Biochemist: The target is a bacterial WYL domain-containing protein.

Its sequence is: MNQIIVDAINNKKMIEFKYNGGVRIVEPHCYGISTAGNESLRAYQVDGYSSSDPKDMKLFTLSKASDISLLEKHFDGPRPEYVRGDSAMSHIYCEL

The starting minibinder is: MSEEERELEEGLRELREKYGERAVRALLEALARPDLPEMSDDDLEELFWNMAYPFGIRDKELAIRLFRVFMAIGRRRRREAQQ

Predicted complex (target, then binder):
């Protein structure tokens, strides 16, 4: 369990990390274990690797992420499309 | 027809009834990706759950059934591509 992600969710802070060759800046929404058993994060991506990478709610497999860091910038709360109890998760550690 | 194909057809019918044609099209497009056989299990999982999220698949039992069929198909195509 990654305490940086828990702290980010509880304090509505953005995080950044490297993922699939690029840096992502995200608003973390739901942190848990996926139905396939992977530690995973549902997060709204506000900045991505390239302009073709959409700014939307994405599922990230945390074993593919590196350099996860807490940013000082806050966000207002859950995005309108967010739904608690993400079906992708078999167990939820922390969510908005 | 194989058990996987039957399960997919049954799941697609229920998906259409509950969540509409756009959700069905999204799942079929994910299954039709030419790079699907090259995807790892982690990549397949991400593809499925990213595809499903915007359409609000809220019936967890249906979502998990579709996920299992999707993974089985992806794994089979990967095995066939490696022969």
């Amino acid at each position: 369990m990654n305490q940086i992600i828990v702290d980010a969710i509880n304090n509505k802070k953005m995080i950044e990390f490297k993922y699939n060759g690029g840096v992502r800046i995200v608003e973390p929404h739901c942190y848990g274990i996926s139905t396939a058993g992977n530690e995973s994060l549902r997060a709204y991506q506000v900045d991505g690797y390239s302009s073709s990478d959409p700014k939307d709610m994405k599922l990230f497999t945390l074993s593919k992420a590196s350099d996860i860091s807490l940013l000082e910038k806050h966000f207002d709360g859950p995005r309108p499309e967010y739904v608690r109890g993400d079906s992708a998760m078999s167990h939820i550690y922390c969510e908005l | 027809m194989s058990e996987e194909e039957r399960e997919l057809e049954e799941g697609l019918r229920e998906l259409r009834e509950k969540y509409g044609e756009r959700a069905v099209r999204a799942l079929l497009e994910a299954l039709a990706r030419p790079d699907l056989p090259e995807m790892s299990d982690d990549d397949l999982e991400e593809l499925f759950w990213n595809m499903a999220y915007p359409f609000g698949i809220r019936d967890k039992e249906l979502a998990i059934r579709l996920f299992r069929v999707f993974m089985a198909i992806g794994r089979r195509r990967r095995r066939e591509a490696q022969q």

Structural biologist: Every structure and binding outcome here is computed, not measured.

Biochemist: Does the binder with E45H, N50L, R58Q and F67T hold the target more tightly or more loosely?

Structural biologist: More loosely, the prediction says, so the starting design remains our baseline. In binder helix 3, H45 rests against target A36 but loses glutamate's hydrogen bonds to target S34, A36 and N38. L50 cannot reproduce asparagine's bond to the target L59 backbone. These losses probably matter, though no replacement is isolated.

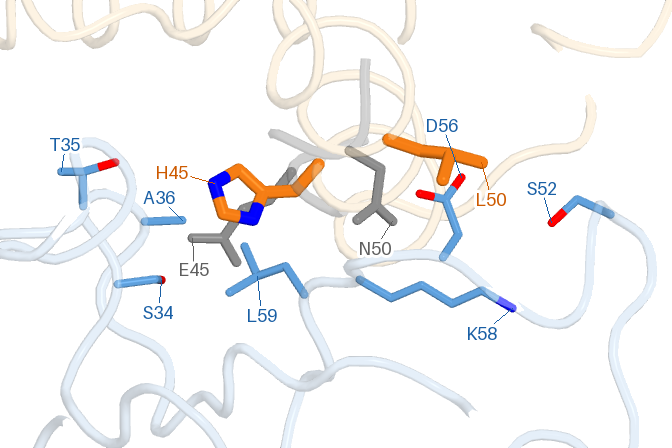
Binder E45H and N50L near target S34, A36 and L59, with old side chains gray, new ones orange and target residues blue. Dashes in these pictures mark polar contacts in a single prediction; the text follows the consensus of the predictions, so the two can differ.

Biochemist: Is D42K with E46L bad news for binding?

Structural biologist: Yes, very bad news in the model, with no reliable placement. In the baseline, binder D42 hydrogen-bonds to target N38, while E46 bonds to target Y19 and the T61 backbone and forms a salt bridge with target K64. Leucine can do none of that, and the new lysine may repel K64.

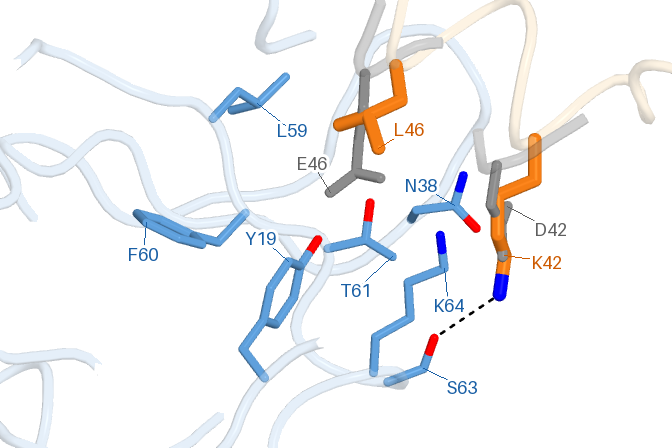
Binder E46L and D42K near target Y19, N38, T61 and K64.

Biochemist: What do D42N, Y53E, R58P and I64M do to complex formation?

Structural biologist: It is predicted to be strongly disfavoured, and the new contacts are uncertain. Binder Y53, in helix 3, normally lies against target R42, M57 and E81 and hydrogen-bonds to the target V83 backbone. Glutamate lacks that ring and reach, a plausible contributor.

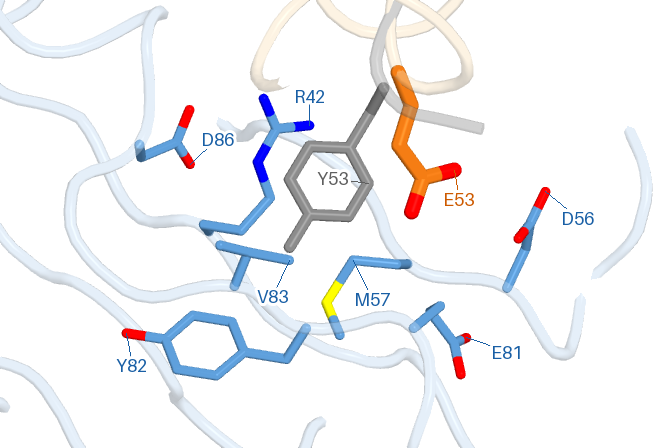
Binder Y53E near target R42, M57, E81 and V83.

Biochemist: Are E46G and I57L likely to make the binder stickier?

Structural biologist: No, it is expected to be less sticky. The binder's loop residue 57 keeps its backbone hydrogen bond to target S87, whereas G46 gives up target Y19, T61 and K64. That points to the missing glutamate.

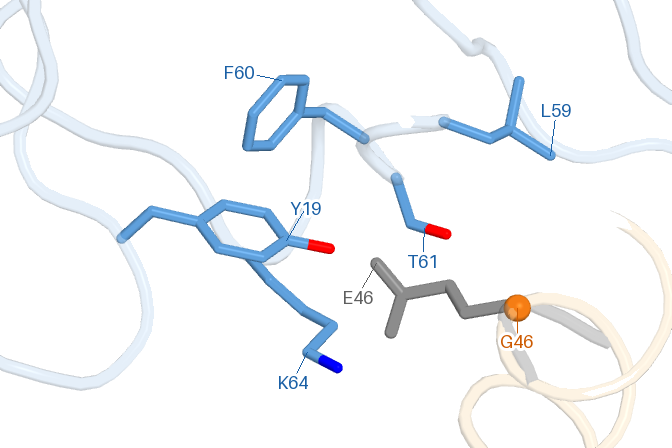
Binder E46G near target Y19, T61 and K64.

Biochemist: Is the A63S and F67Y variant a stronger or weaker candidate?

Structural biologist: Neither; it is predicted to be about equivalent, and the baseline stays. In binder helix 4, S63 grazes target S87, and Y67 settles against target T35, which phenylalanine only brushes. Binder K60 loses its bond to the target M89 backbone, perhaps cancelling those gains.

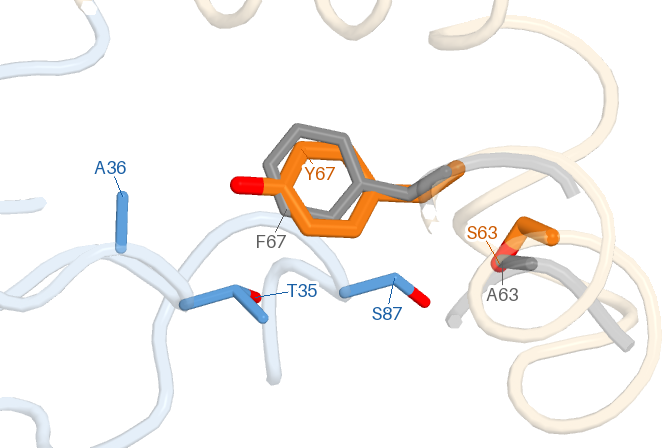
Binder F67Y and A63S near target T35, A36 and S87.

Biochemist: Are D42N, W49L, R58F and F67H neutral together?

Structural biologist: No, they are modelled as highly detrimental, leaving no trustworthy arrangement. Binder W49 spreads its rings from helix 3 across target L59, S87 and A88. Leucine probably covers that surface poorly, though the other replacements may contribute.

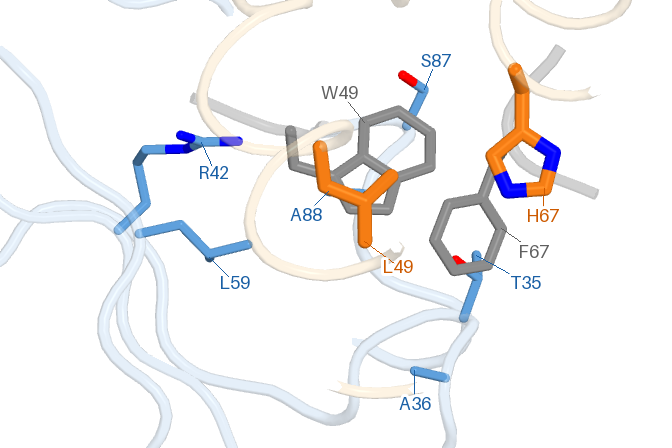
Binder W49L and F67H near target T35, L59, S87 and A88.

Biochemist: Does D42V with R58E tighten or loosen binding?

Structural biologist: It tightens predicted binding, and this variant becomes the baseline. Binder V42 trades a hydrogen bond to target N38 for packing against target T61, whose methyl group could suit valine. In the loop, E58 loses arginine's faint contact with target V83 and S87, while binder F67 settles onto target T35. Either replacement could be responsible.

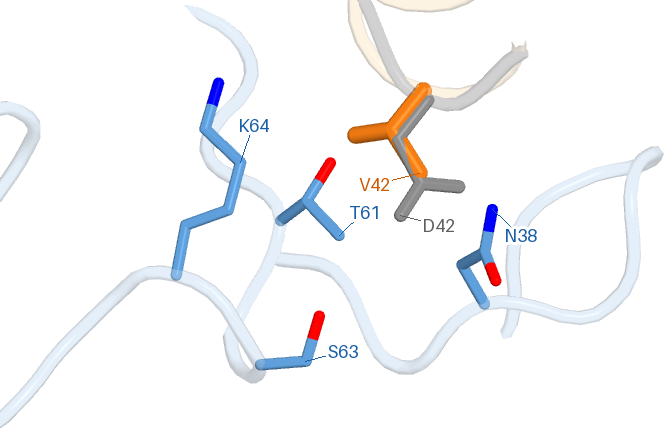
Binder D42V near target N38, T61 and K64.

Biochemist: Are A26G and I64V bad news?

Structural biologist: Yes, predicted binding suffers greatly, with no dependable docking. Binder I64, in helix 4, touches target T35 in the baseline, while A26, in helix 2, has no lasting target contact. Both side chains shrink, but the contacts do not explain so large a drop.

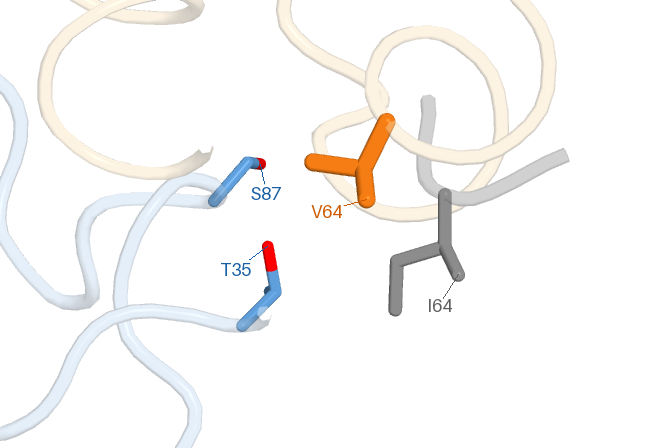
Binder I64V, overlaid on the earlier pose, near target T35 and S87.

Biochemist: How does complex formation respond to E45Q, E46I, W49S and Y53D?

Structural biologist: It is computed to be heavily disfavoured, with no clear binding position. Binder helix 3 loses the carboxylates facing target S34, N38, Y19 and K64, along with the rings covering target L59 and M57. Polar bonding and packing presumably both suffer.

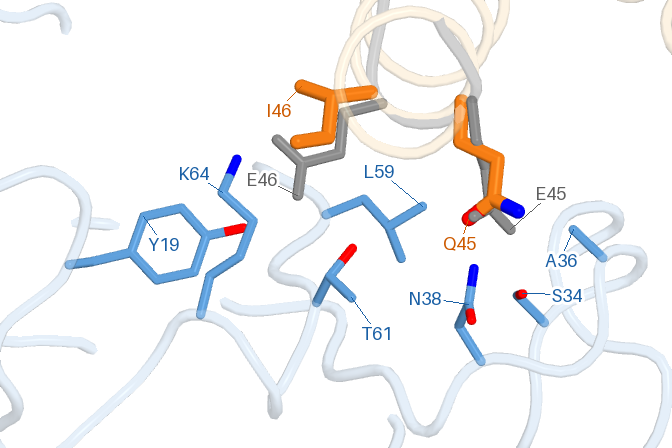
Binder E46I and E45Q, overlaid on the earlier pose, near target Y19, S34, N38 and K64.

Biochemist: Do V42D, D43Y, E45I and K60Y make it stickier?

Structural biologist: No, far less sticky by prediction, and its placement is unresolved. Aspartate 42 is tolerated in the starting binder, so suspicion falls elsewhere. Y43 cannot keep the salt bridge to target K64, I45 cannot hydrogen-bond to target S34 and N38, and Y60 replaces the lysine that reaches the target M89 backbone.

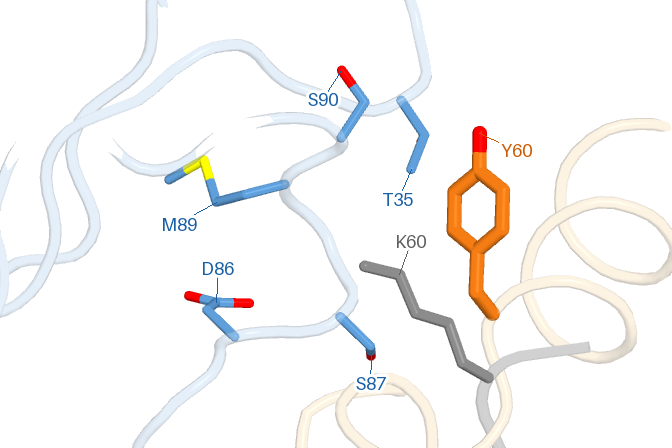
Binder K60Y near target S87 and M89.

Biochemist: Would W49T with Y53F give a stronger or weaker candidate?

Structural biologist: Much weaker, the model suggests, without a convincing complex. Binder F53 keeps a ring but lacks the hydroxyl for bonding to the target V83 backbone. T49 offers target L59, S87 and A88 far less surface than tryptophan. Either loss could matter.

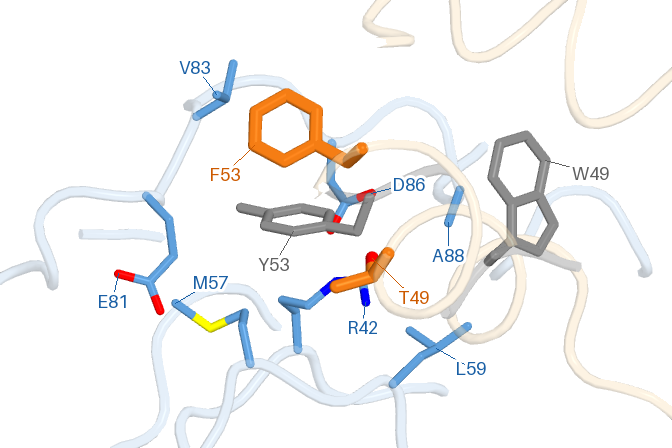
Binder Y53F and W49T, overlaid on the earlier pose, near target M57, L59, V83 and A88.

Biochemist: Is E45D with E46G neutral?

Structural biologist: No, it is predicted to be severely detrimental, and no settled fit emerges. Glycine again removes the side chain serving target Y19, T61 and K64. Binder D45 keeps its charge but may be too short for target S34 and N38.

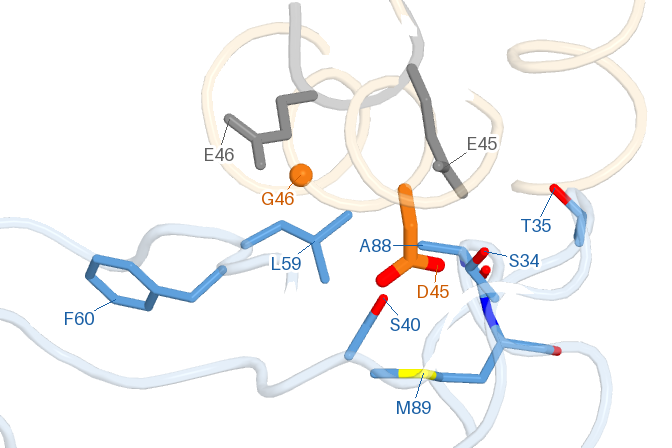
Binder E46G and E45D, overlaid on the earlier pose, near target S34, T35 and L59.

Biochemist: Is binding tighter or looser with V42L, N50M, Y53N and K60V?

Structural biologist: Far looser, as modelled, with the geometry in doubt. In the baseline, binder N50 hydrogen-bonds to target R42 and the L59 backbone, a role methionine fills poorly. N53 lacks tyrosine's ring, and the V60 side chain cannot bond to target M89. The damage may well be shared.

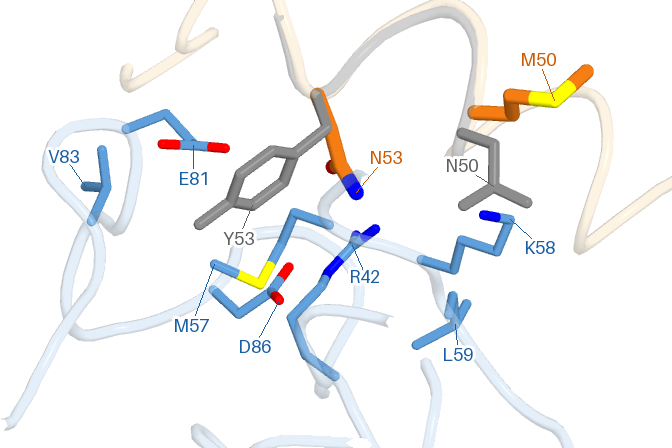
Binder Y53N and N50M, overlaid on the earlier pose, near target R42, M57, L59 and V83.

Biochemist: Are D43R, E46D, N50E and I57L bad news?

Structural biologist: Yes, very bad for predicted binding, with no credible orientation. Binder R43 puts a positive charge where aspartate pairs with target K64. D46 may fall short of target Y19, and the E50 side chain cannot donate a hydrogen bond to the target L59 backbone.

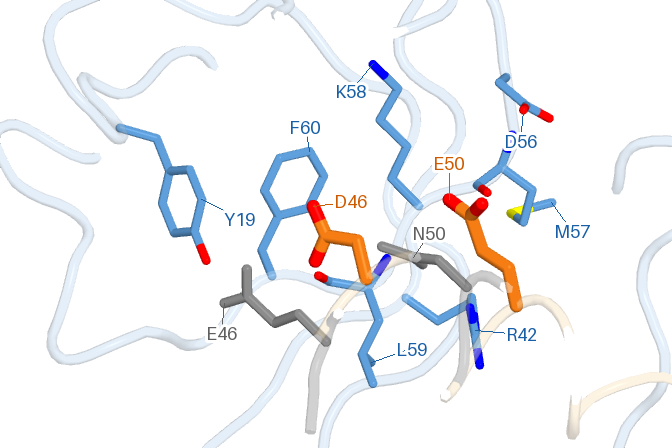
Binder E46D and N50E near target Y19, R42 and L59.

Biochemist: What is the forecast for complex formation with W49I and I64S?

Structural biologist: It is predicted to be sharply disfavoured, and the binder finds no definite seat. I49 offers less surface to target L59, S87 and A88, and S64 removes a hydrophobic partner of target T35. Lost packing is a reasonable explanation.

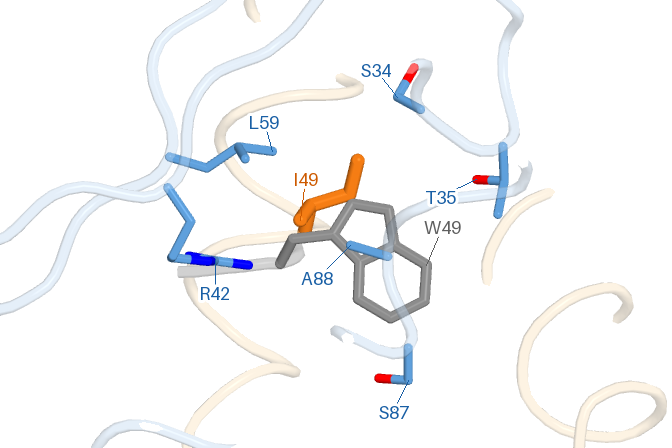
Binder W49I near target L59, S87 and A88.

Biochemist: Are R22E, A26G, P54K and K60R likely to make it stickier?

Structural biologist: Yes, stickier by prediction, and all four enter the baseline. Binder R60 keeps lysine's contacts with target S87 and M89, while positions 22 and 26 in helix 2 and 54 in helix 3 make no consistent target contact. Binder Y53 shifts from target E81 to D86, I57 loses its bond to target S87, and F67 leaves target T35. These contacts do not explain the gain.

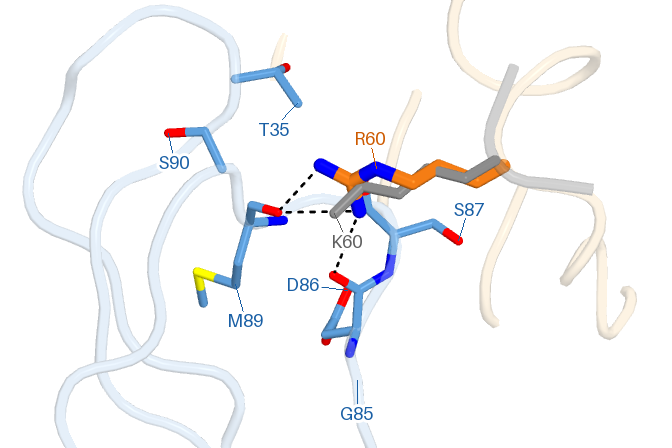
Binder K60R near target S87, M89 and S90.

Biochemist: Do E7R and I64V make a stronger or weaker candidate?

Structural biologist: Stronger, according to the model, and both are kept. Binder R7, in helix 1, has no persistent target contact. V64 rests on target T35, which I64 no longer holds in this baseline. Binder R60 gains a hydrogen bond to that threonine, F67 returns to it, and I57 recovers its bond to target S87. Helix 4 may sit more snugly, though neither replacement is isolated.

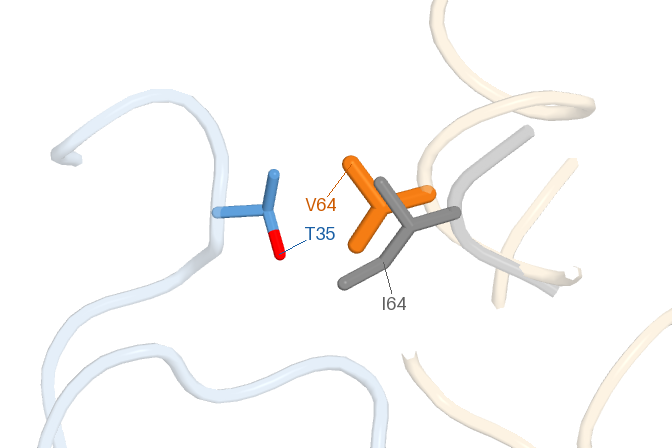
Binder I64V near target T35.

Biochemist: Which design comes out best overall?

Structural biologist: That one, predicted to be far better than the start, with a confidently modelled interface. It carries E7R, R22E, A26G, D42V, P54K, R58E, K60R and I64V.

Its sequence is: MSEEERRLEEGLRELREKYGEEAVRGLLEALARPDLPEMSDVDLEELFWNMAYKFGIEDRELAVRLFRVFMAIGRRRRREAQQ

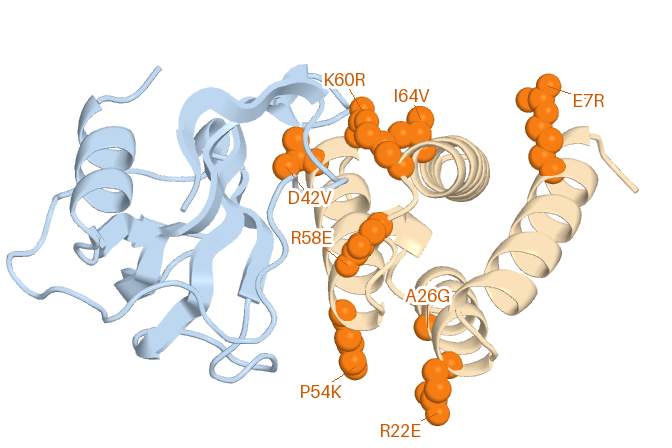
The final complex, with the target pale blue, the binder pale orange and side chains differing from the start as orange spheres.

Biochemist: What does this target want from a binder?

Structural biologist: The predictions favor a helix 3 combining polar and aromatic groups. Acidic D43 and E46 pair with target K64, and E46 also bonds to target Y19 and T61. E45 reaches target S34 and N38, and the N50 amide links target R42 and L59. W49 covers target L59, S87 and A88, while Y53 lies against target R42 and M57 and bonds to target V83.

Around that core, they favor a small hydrophobic residue at binder 42 against target T61, a long basic residue at 60 reaching the target M89 backbone, and nonpolar side chains at 64 and 67 against target T35.

They disfavour variants that remove or shorten the core acids, replace N50, or trim W49 or Y53, although these replacements always come with others. Context matters too: A26G and I64V fare badly as a pair, yet both appear in the best design. The predictions therefore favor preserving the core and judging changes around it in combination.